User: What surface of small ubiquitin-related modifier (SUMO) does this 77-residue minibinder cover?

Target: MADEKPKESVKTENDHINLKVAGQDGSVVQFKIKRHTPLNKLMKAYCERQGLTMRQIRFRFDGQPINETDTPAQLEMEDEDTIDVFQQQTGGLM

Starting binder: SDEEMYREMEEIIRRVEAVRGKGEAIIETEYFHVRKYRDGRVAVIMRDKRGRTVILILDERDFARDFRRVLREILAQ

Backbone model:
């Protein structure tokens, strides 16, 4: 039988995708962003929430560093993809 | 409660729409911390039903539609 789609219901490419940011401590912060949103917004929000600075950590997707102006679309991210956070060698007290 | 969260969401929507295009803003409520950036992005920080932090990065132009949709999804879990 026909699928249960409502009339005039369309899936749009403007829907947010879910991205997970996995920290070294096992924590995960879930983000919902659009594919064209610059990832620096995600990275800055993560750092503010976690009490970190951008200089203390690096973000990687598929083993590749994420640049400030990269978007999920440019990096071909899909729903439920994971961004990994690594500690940079500048942490701790000096 | 869910009901309080929905009421706060609607108030946040009204406040964000009132400052659309006007630079930065910060809105704090019991359940949400919201920052509107100069470029029109809006970050909403909240917790899901399991207590996990969820951060929404939304566009001010679609804020009401997207916040309502996403909150409903989060609270249905």
């Amino acid at each position: 039988m026909a699928d249960e789609k409502p009339k005039e219901s369309v899936k749009t490419e403007n829907d947010h995708i879910n991205l997970k940011v996995a920290g070294q401590d096992g924590s995960v912060v879930q983000f919902k962003i659009k594919r064209h949103t610059p990832l620096n917004k995600l990275m800055k929000a993560y750092c503010e929430r976690q009490g970190l600075t951008m200089r203390q950590i690096r973000f990687r997707f598929d083993g590749q560093p994420i640049n400030e102006t990269d978007t999920p679309a440019q990096l071909e991210m899909e729903d439920e993809d994971t961004i990994d956070v690594f500690q940079q060698q500048t942490g701790g007290l000096m | 409660s869910d009901e309080e969260m929905y009421r706060e969401m609607e108030e946040i929507i009204r406040r964000v729409e009132a400052v659309r295009g006007k630079g930065e803003a910060i809105i704090e409520t019991e359940y949400f911390h919201v920052r509107k950036y100069r470029d029109g992005r809006v970050a909403v920080i909240m917790r899901d039903k399991r207590g996990r932090t969820v951060i929404l990065i939304l566009d001010e132009r679609d804020f009401a539609r997207d916040f309502r949709r996403v909150l409903r999804e989060i609270l249905a879990q």

Advisor: It covers SUMO's strand from Val29 to Ile33, the helix face from Lys41 to Arg49, and loops carrying Asp15, His16 and Lys34. The binder's fourth strand pairs with that target strand. All structures and binding changes here are computed predictions, not measurements.

User: Call the best design so far the template. What does the substitution D66F do to it?

Advisor: D66F is predicted to diminish binding. Asp66, in the binder's second helix, rests against SUMO's His16 and forms a salt bridge with its Lys34. The candidate has no reliable pose, but phenylalanine cannot supply that charge, a likely cost.

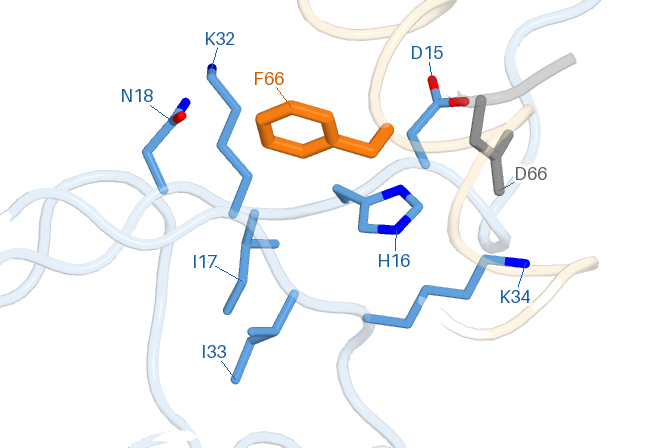
D66F overlaid on the template near SUMO's His16 and Lys34, with the old side chain gray, the new orange and target residues blue. Dashes in these pictures mark polar contacts in a single prediction; the text counts only contacts that most of the models share.

User: What about R69K with E73W?

Advisor: Predicted affinity falls. In the same helix, Arg69 pairs with SUMO's Asp15, while Glu73 grazes SUMO's Lys32. The new contacts are uncertain, and either lysine's shorter reach or tryptophan's bulk could be responsible.

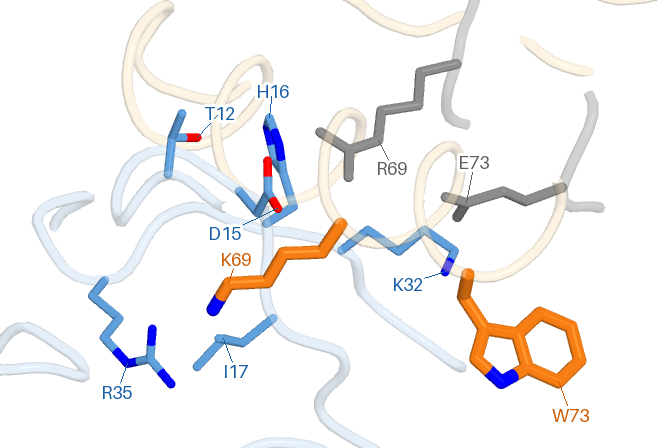
R69K and E73W overlaid near SUMO's Asp15 and Lys32.

User: And D66N?

Advisor: D66N is predicted to be deleterious. Asparagine keeps roughly aspartate's shape without its charge, which suggests that the bridge to SUMO's Lys34 matters.

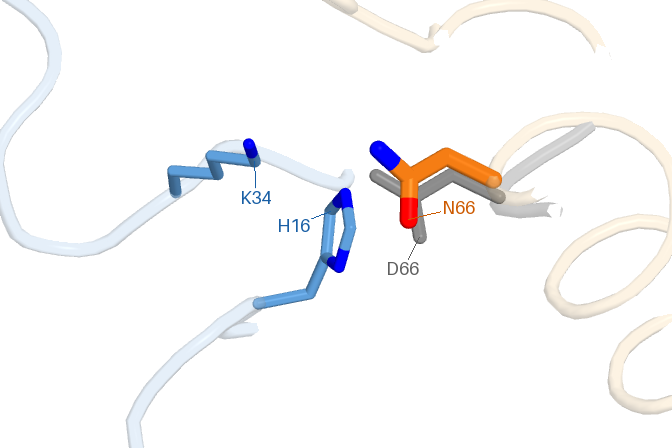
D66N beside SUMO's His16 and Lys34.

User: How do R41T and T53I fare together?

Advisor: The modelled interface deteriorates. Arg41, on the binder's third strand, lies against SUMO's Lys41. Thr53, on the fourth, hydrogen-bonds to SUMO's Arg49 and pairs backbones with its Gln30. Isoleucine could keep the backbone bond but lacks a hydroxyl, though this candidate cannot separate the two effects.

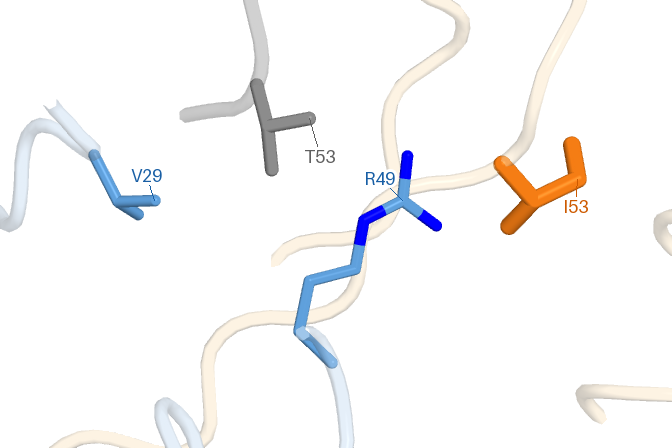
T53I overlaid near SUMO's Val29 and Arg49.

User: What does E73I do?

Advisor: It is predicted to diminish binding. The binder's Glu73 hardly reaches SUMO's Lys32, so direct contacts explain little. Longer-range attraction to that lysine may be lost.

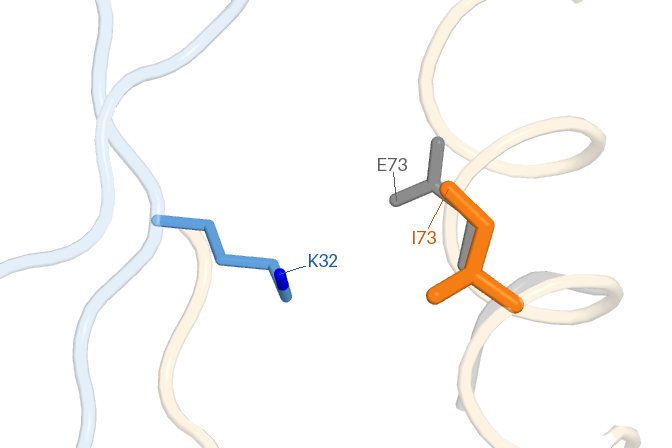
E73I overlaid near SUMO's Lys32.

User: And R41T alone?

Advisor: Predicted affinity falls. Threonine is much shorter than arginine and may offer SUMO's Lys41 less surface, although the candidate cannot be placed with confidence.

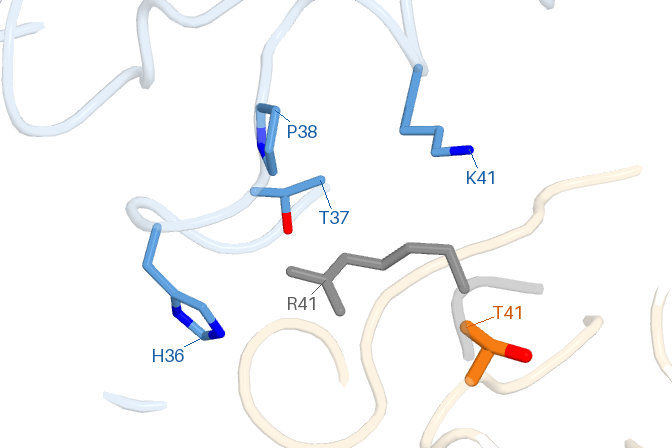
R41T overlaid near SUMO's Thr37, Pro38 and Lys41.

User: What happens with V70L?

Advisor: V70L is predicted to boost binding greatly. Val70, in the binder's second helix, touches SUMO's Lys32, and leucine keeps that contact while also reaching SUMO's His16. The extra carbon probably fills space between the histidine ring and the lysine's hydrocarbon stem. This candidate becomes the template.

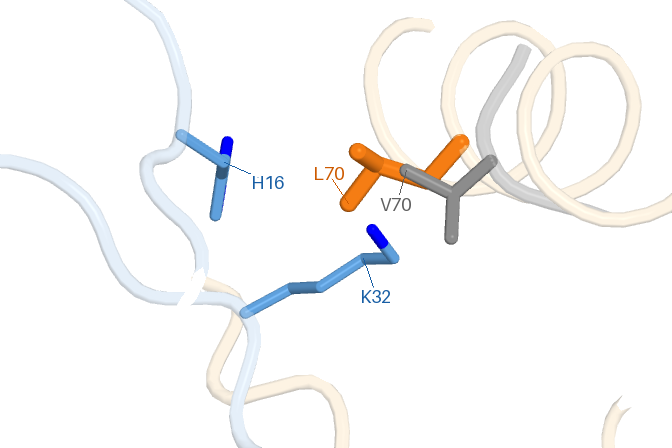
V70L beside SUMO's His16 and Lys32.

User: How does D66Y fare on that template?

Advisor: Predicted affinity falls sharply. The binder's Asp66 still meets SUMO's His16 and Lys34, whereas tyrosine yields no dependable pose. Phenylalanine, asparagine and tyrosine all remove the negative charge, the simplest explanation for their shared outcome.

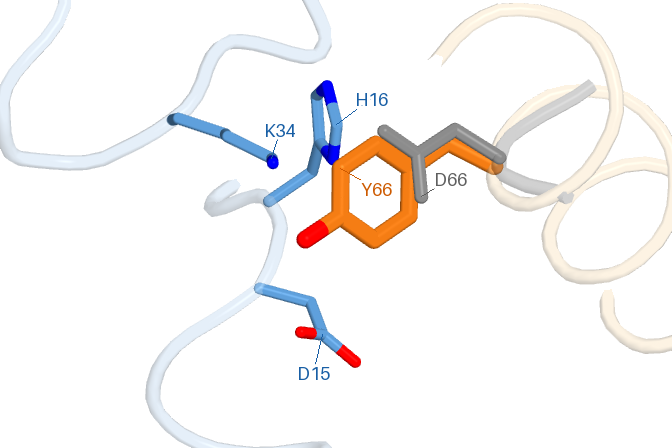
D66Y overlaid near SUMO's Asp15, His16 and Lys34.

User: What about I57E with D62E?

Advisor: The pair is predicted to be strongly deleterious. Ile57, on the binder's pairing strand, nestles against SUMO's Phe31 and Ile33, where burying a charge is probably costly. The binder's loop residue Asp62 bridges to SUMO's Lys34, and glutamate retains that charge. I57E is thus the likelier cause, though it is not isolated.

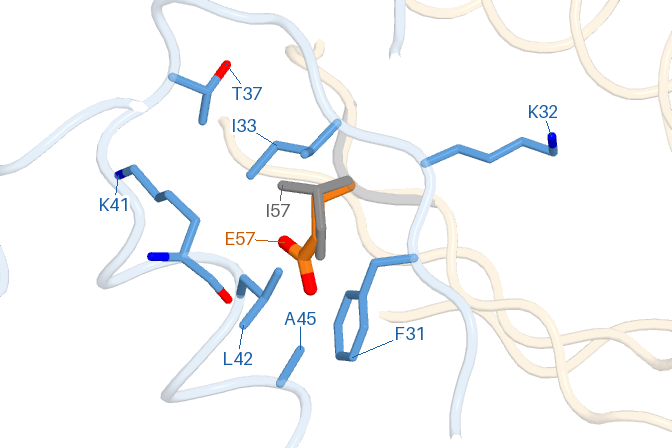
I57E overlaid near SUMO's Phe31, Ile33 and Leu42.

User: And R41T, now that the binder has Leu70?

Advisor: The modelled interface deteriorates markedly. The binder's Arg41 sits close to the like charge of SUMO's Lys41, yet removing it brings no predicted gain. Its packing may outweigh the repulsion in this template.

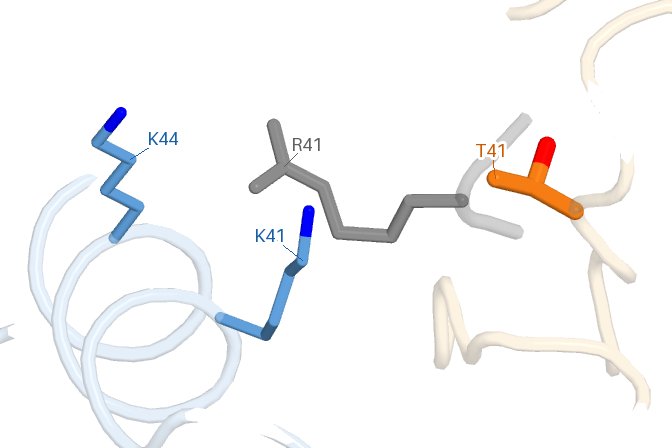
R41T overlaid near SUMO's Lys41 and Lys44.

User: Suppose R41T comes with L58F?

Advisor: This is predicted to diminish binding greatly. Leu58, on the binder's fourth strand, leans on SUMO's His16. A rigid ring might crowd that spot, but R41T alone already brings a large loss, so phenylalanine's effect is unclear.

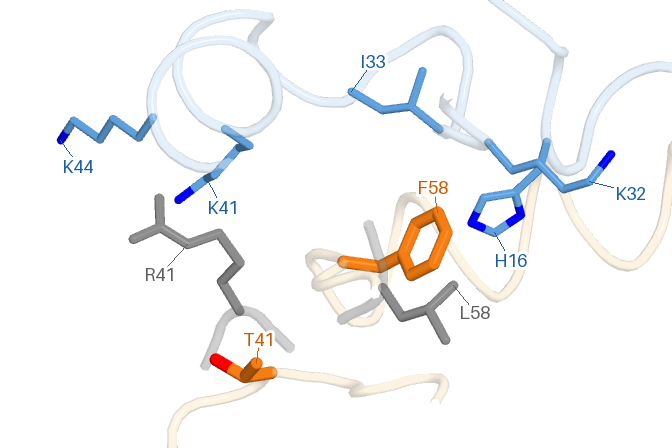
R41T and L58F overlaid near SUMO's Lys41 and His16.

User: What do R47K and I55T do?

Advisor: Predicted affinity falls steeply. The binder's Ile55 contacts SUMO's Val29, Phe31 and Arg49, and a small polar threonine would probably cover this largely nonpolar patch poorly. On the binder's third strand, R47K leaves a positive charge near SUMO's Arg49. Neither substitution is tested separately.

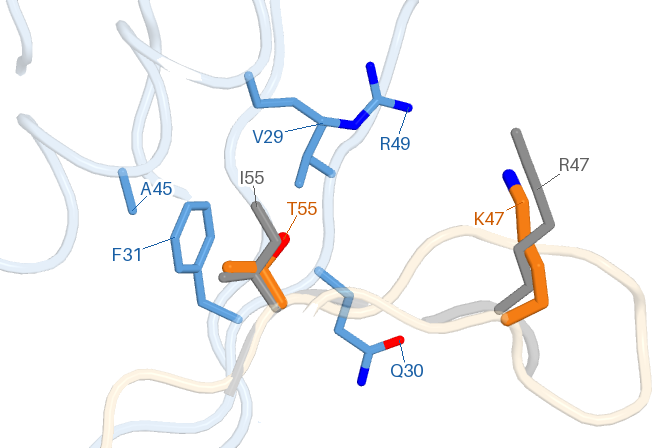
I55T and R47K overlaid near SUMO's Val29, Phe31 and Arg49.

User: And R47W with I55W?

Advisor: They are predicted to be highly deleterious. Replacing the binder's Arg47 removes a like charge beside SUMO's Arg49, but no trustworthy pose emerges. Two bulky rings may not fit where the strands pair.

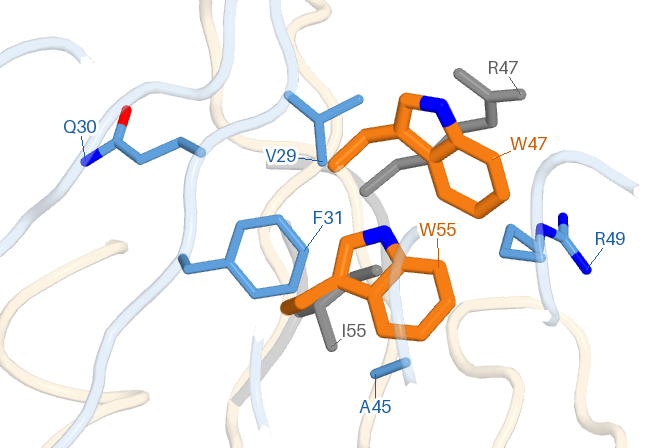
I55W and R47W beside SUMO's Val29, Phe31 and Arg49.

User: How about L56Y with L70Q?

Advisor: The modelled interface deteriorates severely. Both binder leucines touch SUMO's Lys32, and Leu70 also meets SUMO's His16. Polar glutamine may weaken that packing, while tyrosine may crowd it from the fourth strand; their shares are unknown.

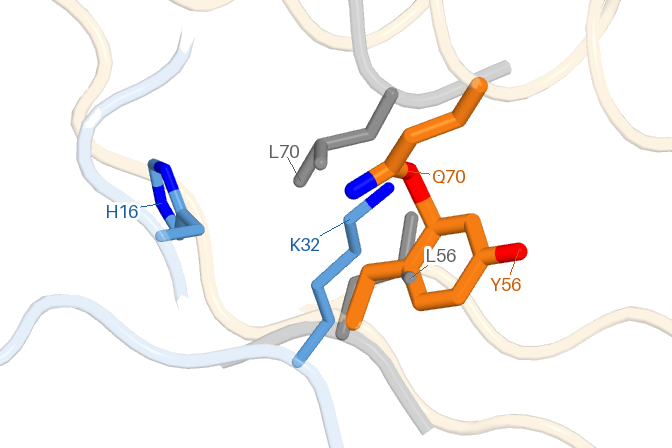
L70Q and L56Y beside SUMO's His16 and Lys32.

User: What about R41T with V54I?

Advisor: Predicted affinity falls a long way. Val54, on the binder's fourth strand, lies against SUMO's Lys32. Isoleucine adds one carbon, which evidently does not offset R41T, but its own effect is unresolved.

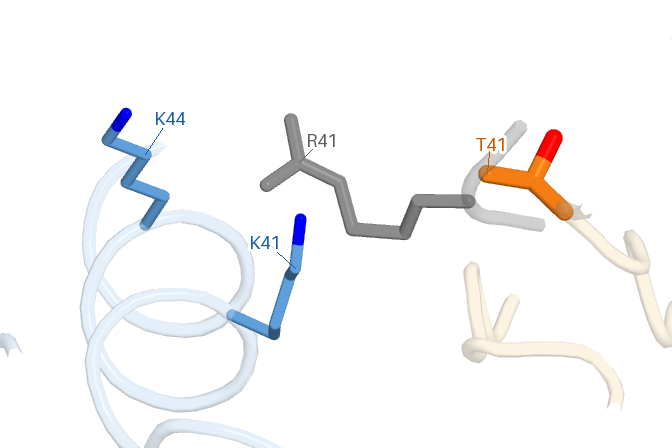
R41T overlaid near SUMO's Lys41 and Lys44.

User: And D48A with I57D?

Advisor: Together they are predicted to diminish binding sharply. Asp48, on the binder's third strand, only brushes SUMO's Gln30. Suspicion therefore rests mainly on I57D, which would put a short, charged side chain against SUMO's nonpolar Phe31 and Ile33.

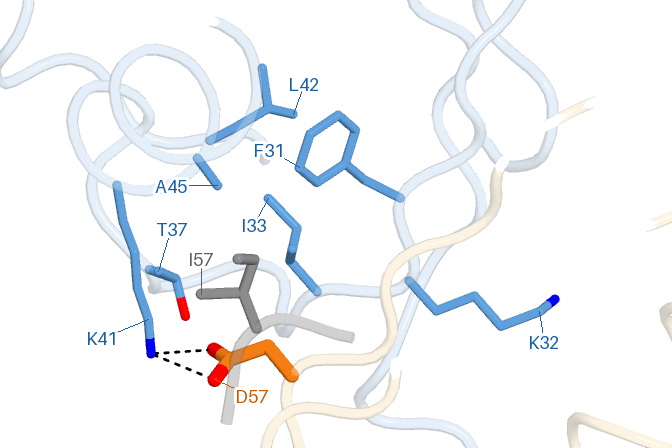
I57D beside SUMO's Phe31, Ile33 and Leu42.

User: What does I57A do alone?

Advisor: I57A is predicted to be strongly deleterious. The binder's Ile57 makes backbone hydrogen bonds with SUMO's His16 and Lys32, which alanine could in principle keep. Since alanine adds no charge, the result points to lost hydrophobic bulk against SUMO's Phe31 and Ile33.

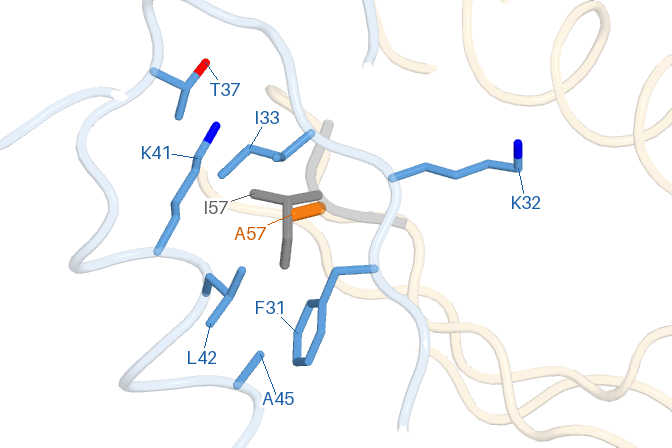
I57A beside SUMO's Phe31, Ile33 and Leu42.

User: How does R41T fare with D62F?

Advisor: Predicted affinity rises greatly, and this candidate becomes the template. The binder's Thr41 still touches SUMO's Lys41, now without charge repulsion. Its Phe62 gives up the salt bridge to SUMO's Lys34 and finds no lasting target contact. Because R41T alone is predicted to be deleterious, adding D62F makes the difference here, although the contacts do not explain why. It might reshape the binder's loop, and whether it would help without Thr41 is unknown.

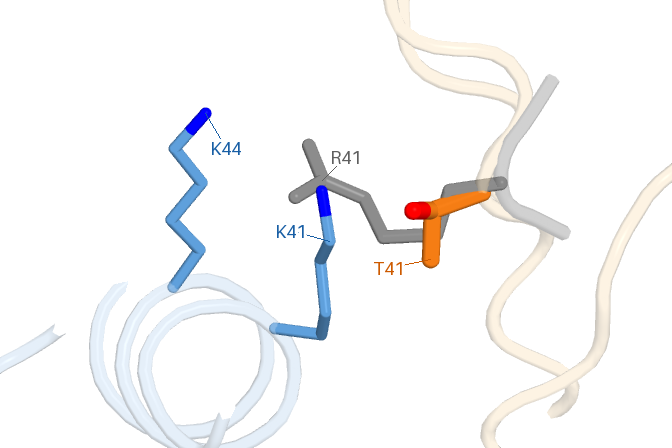
R41T beside SUMO's Lys41 and Lys44.

User: Which candidate is best overall?

Advisor: The one carrying V70L, R41T and D62F. Its interface is modelled with confidence, and its predicted binding is far better than the starting design's.

Its sequence: SDEEMYREMEEIIRRVEAVRGKGEAIIETEYFHVRKYRDGTVAVIMRDKRGRTVILILDERFFARDFRRLLREILAQ

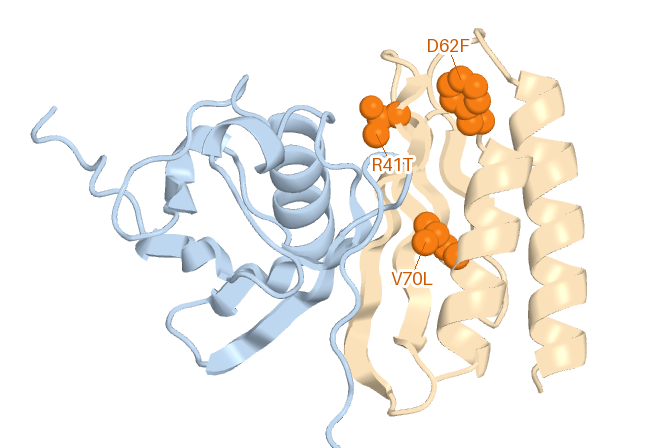
The whole complex, with SUMO pale blue, the binder pale orange, and R41T, D62F and V70L as orange spheres.

User: What does this target want from a binder?

Advisor: The predictions favor a strand whose positions 53, 55 and 57 pair backbones with SUMO's Gln30 and Lys32. Isoleucines at 55 and 57 cover the nonpolar patch around SUMO's Phe31. On the binder's helix, they favor leucine at 70 against SUMO's His16 and aspartate at 66 beside its Lys34. Around this core, the binder's Arg35, Asp39 and Arg69 complement SUMO's Glu48, Lys41 and Asp15, respectively.

They disfavor shrinking the binder's Ile57 or removing the charge of its Asp66 or Glu73. Paired substitutions also argue, less firmly, against acids at 57, polar or oversized residues at 55, and glutamine at 70. Among these candidates, threonine at binder position 41 is favored only alongside phenylalanine at 62, so the two are best kept together.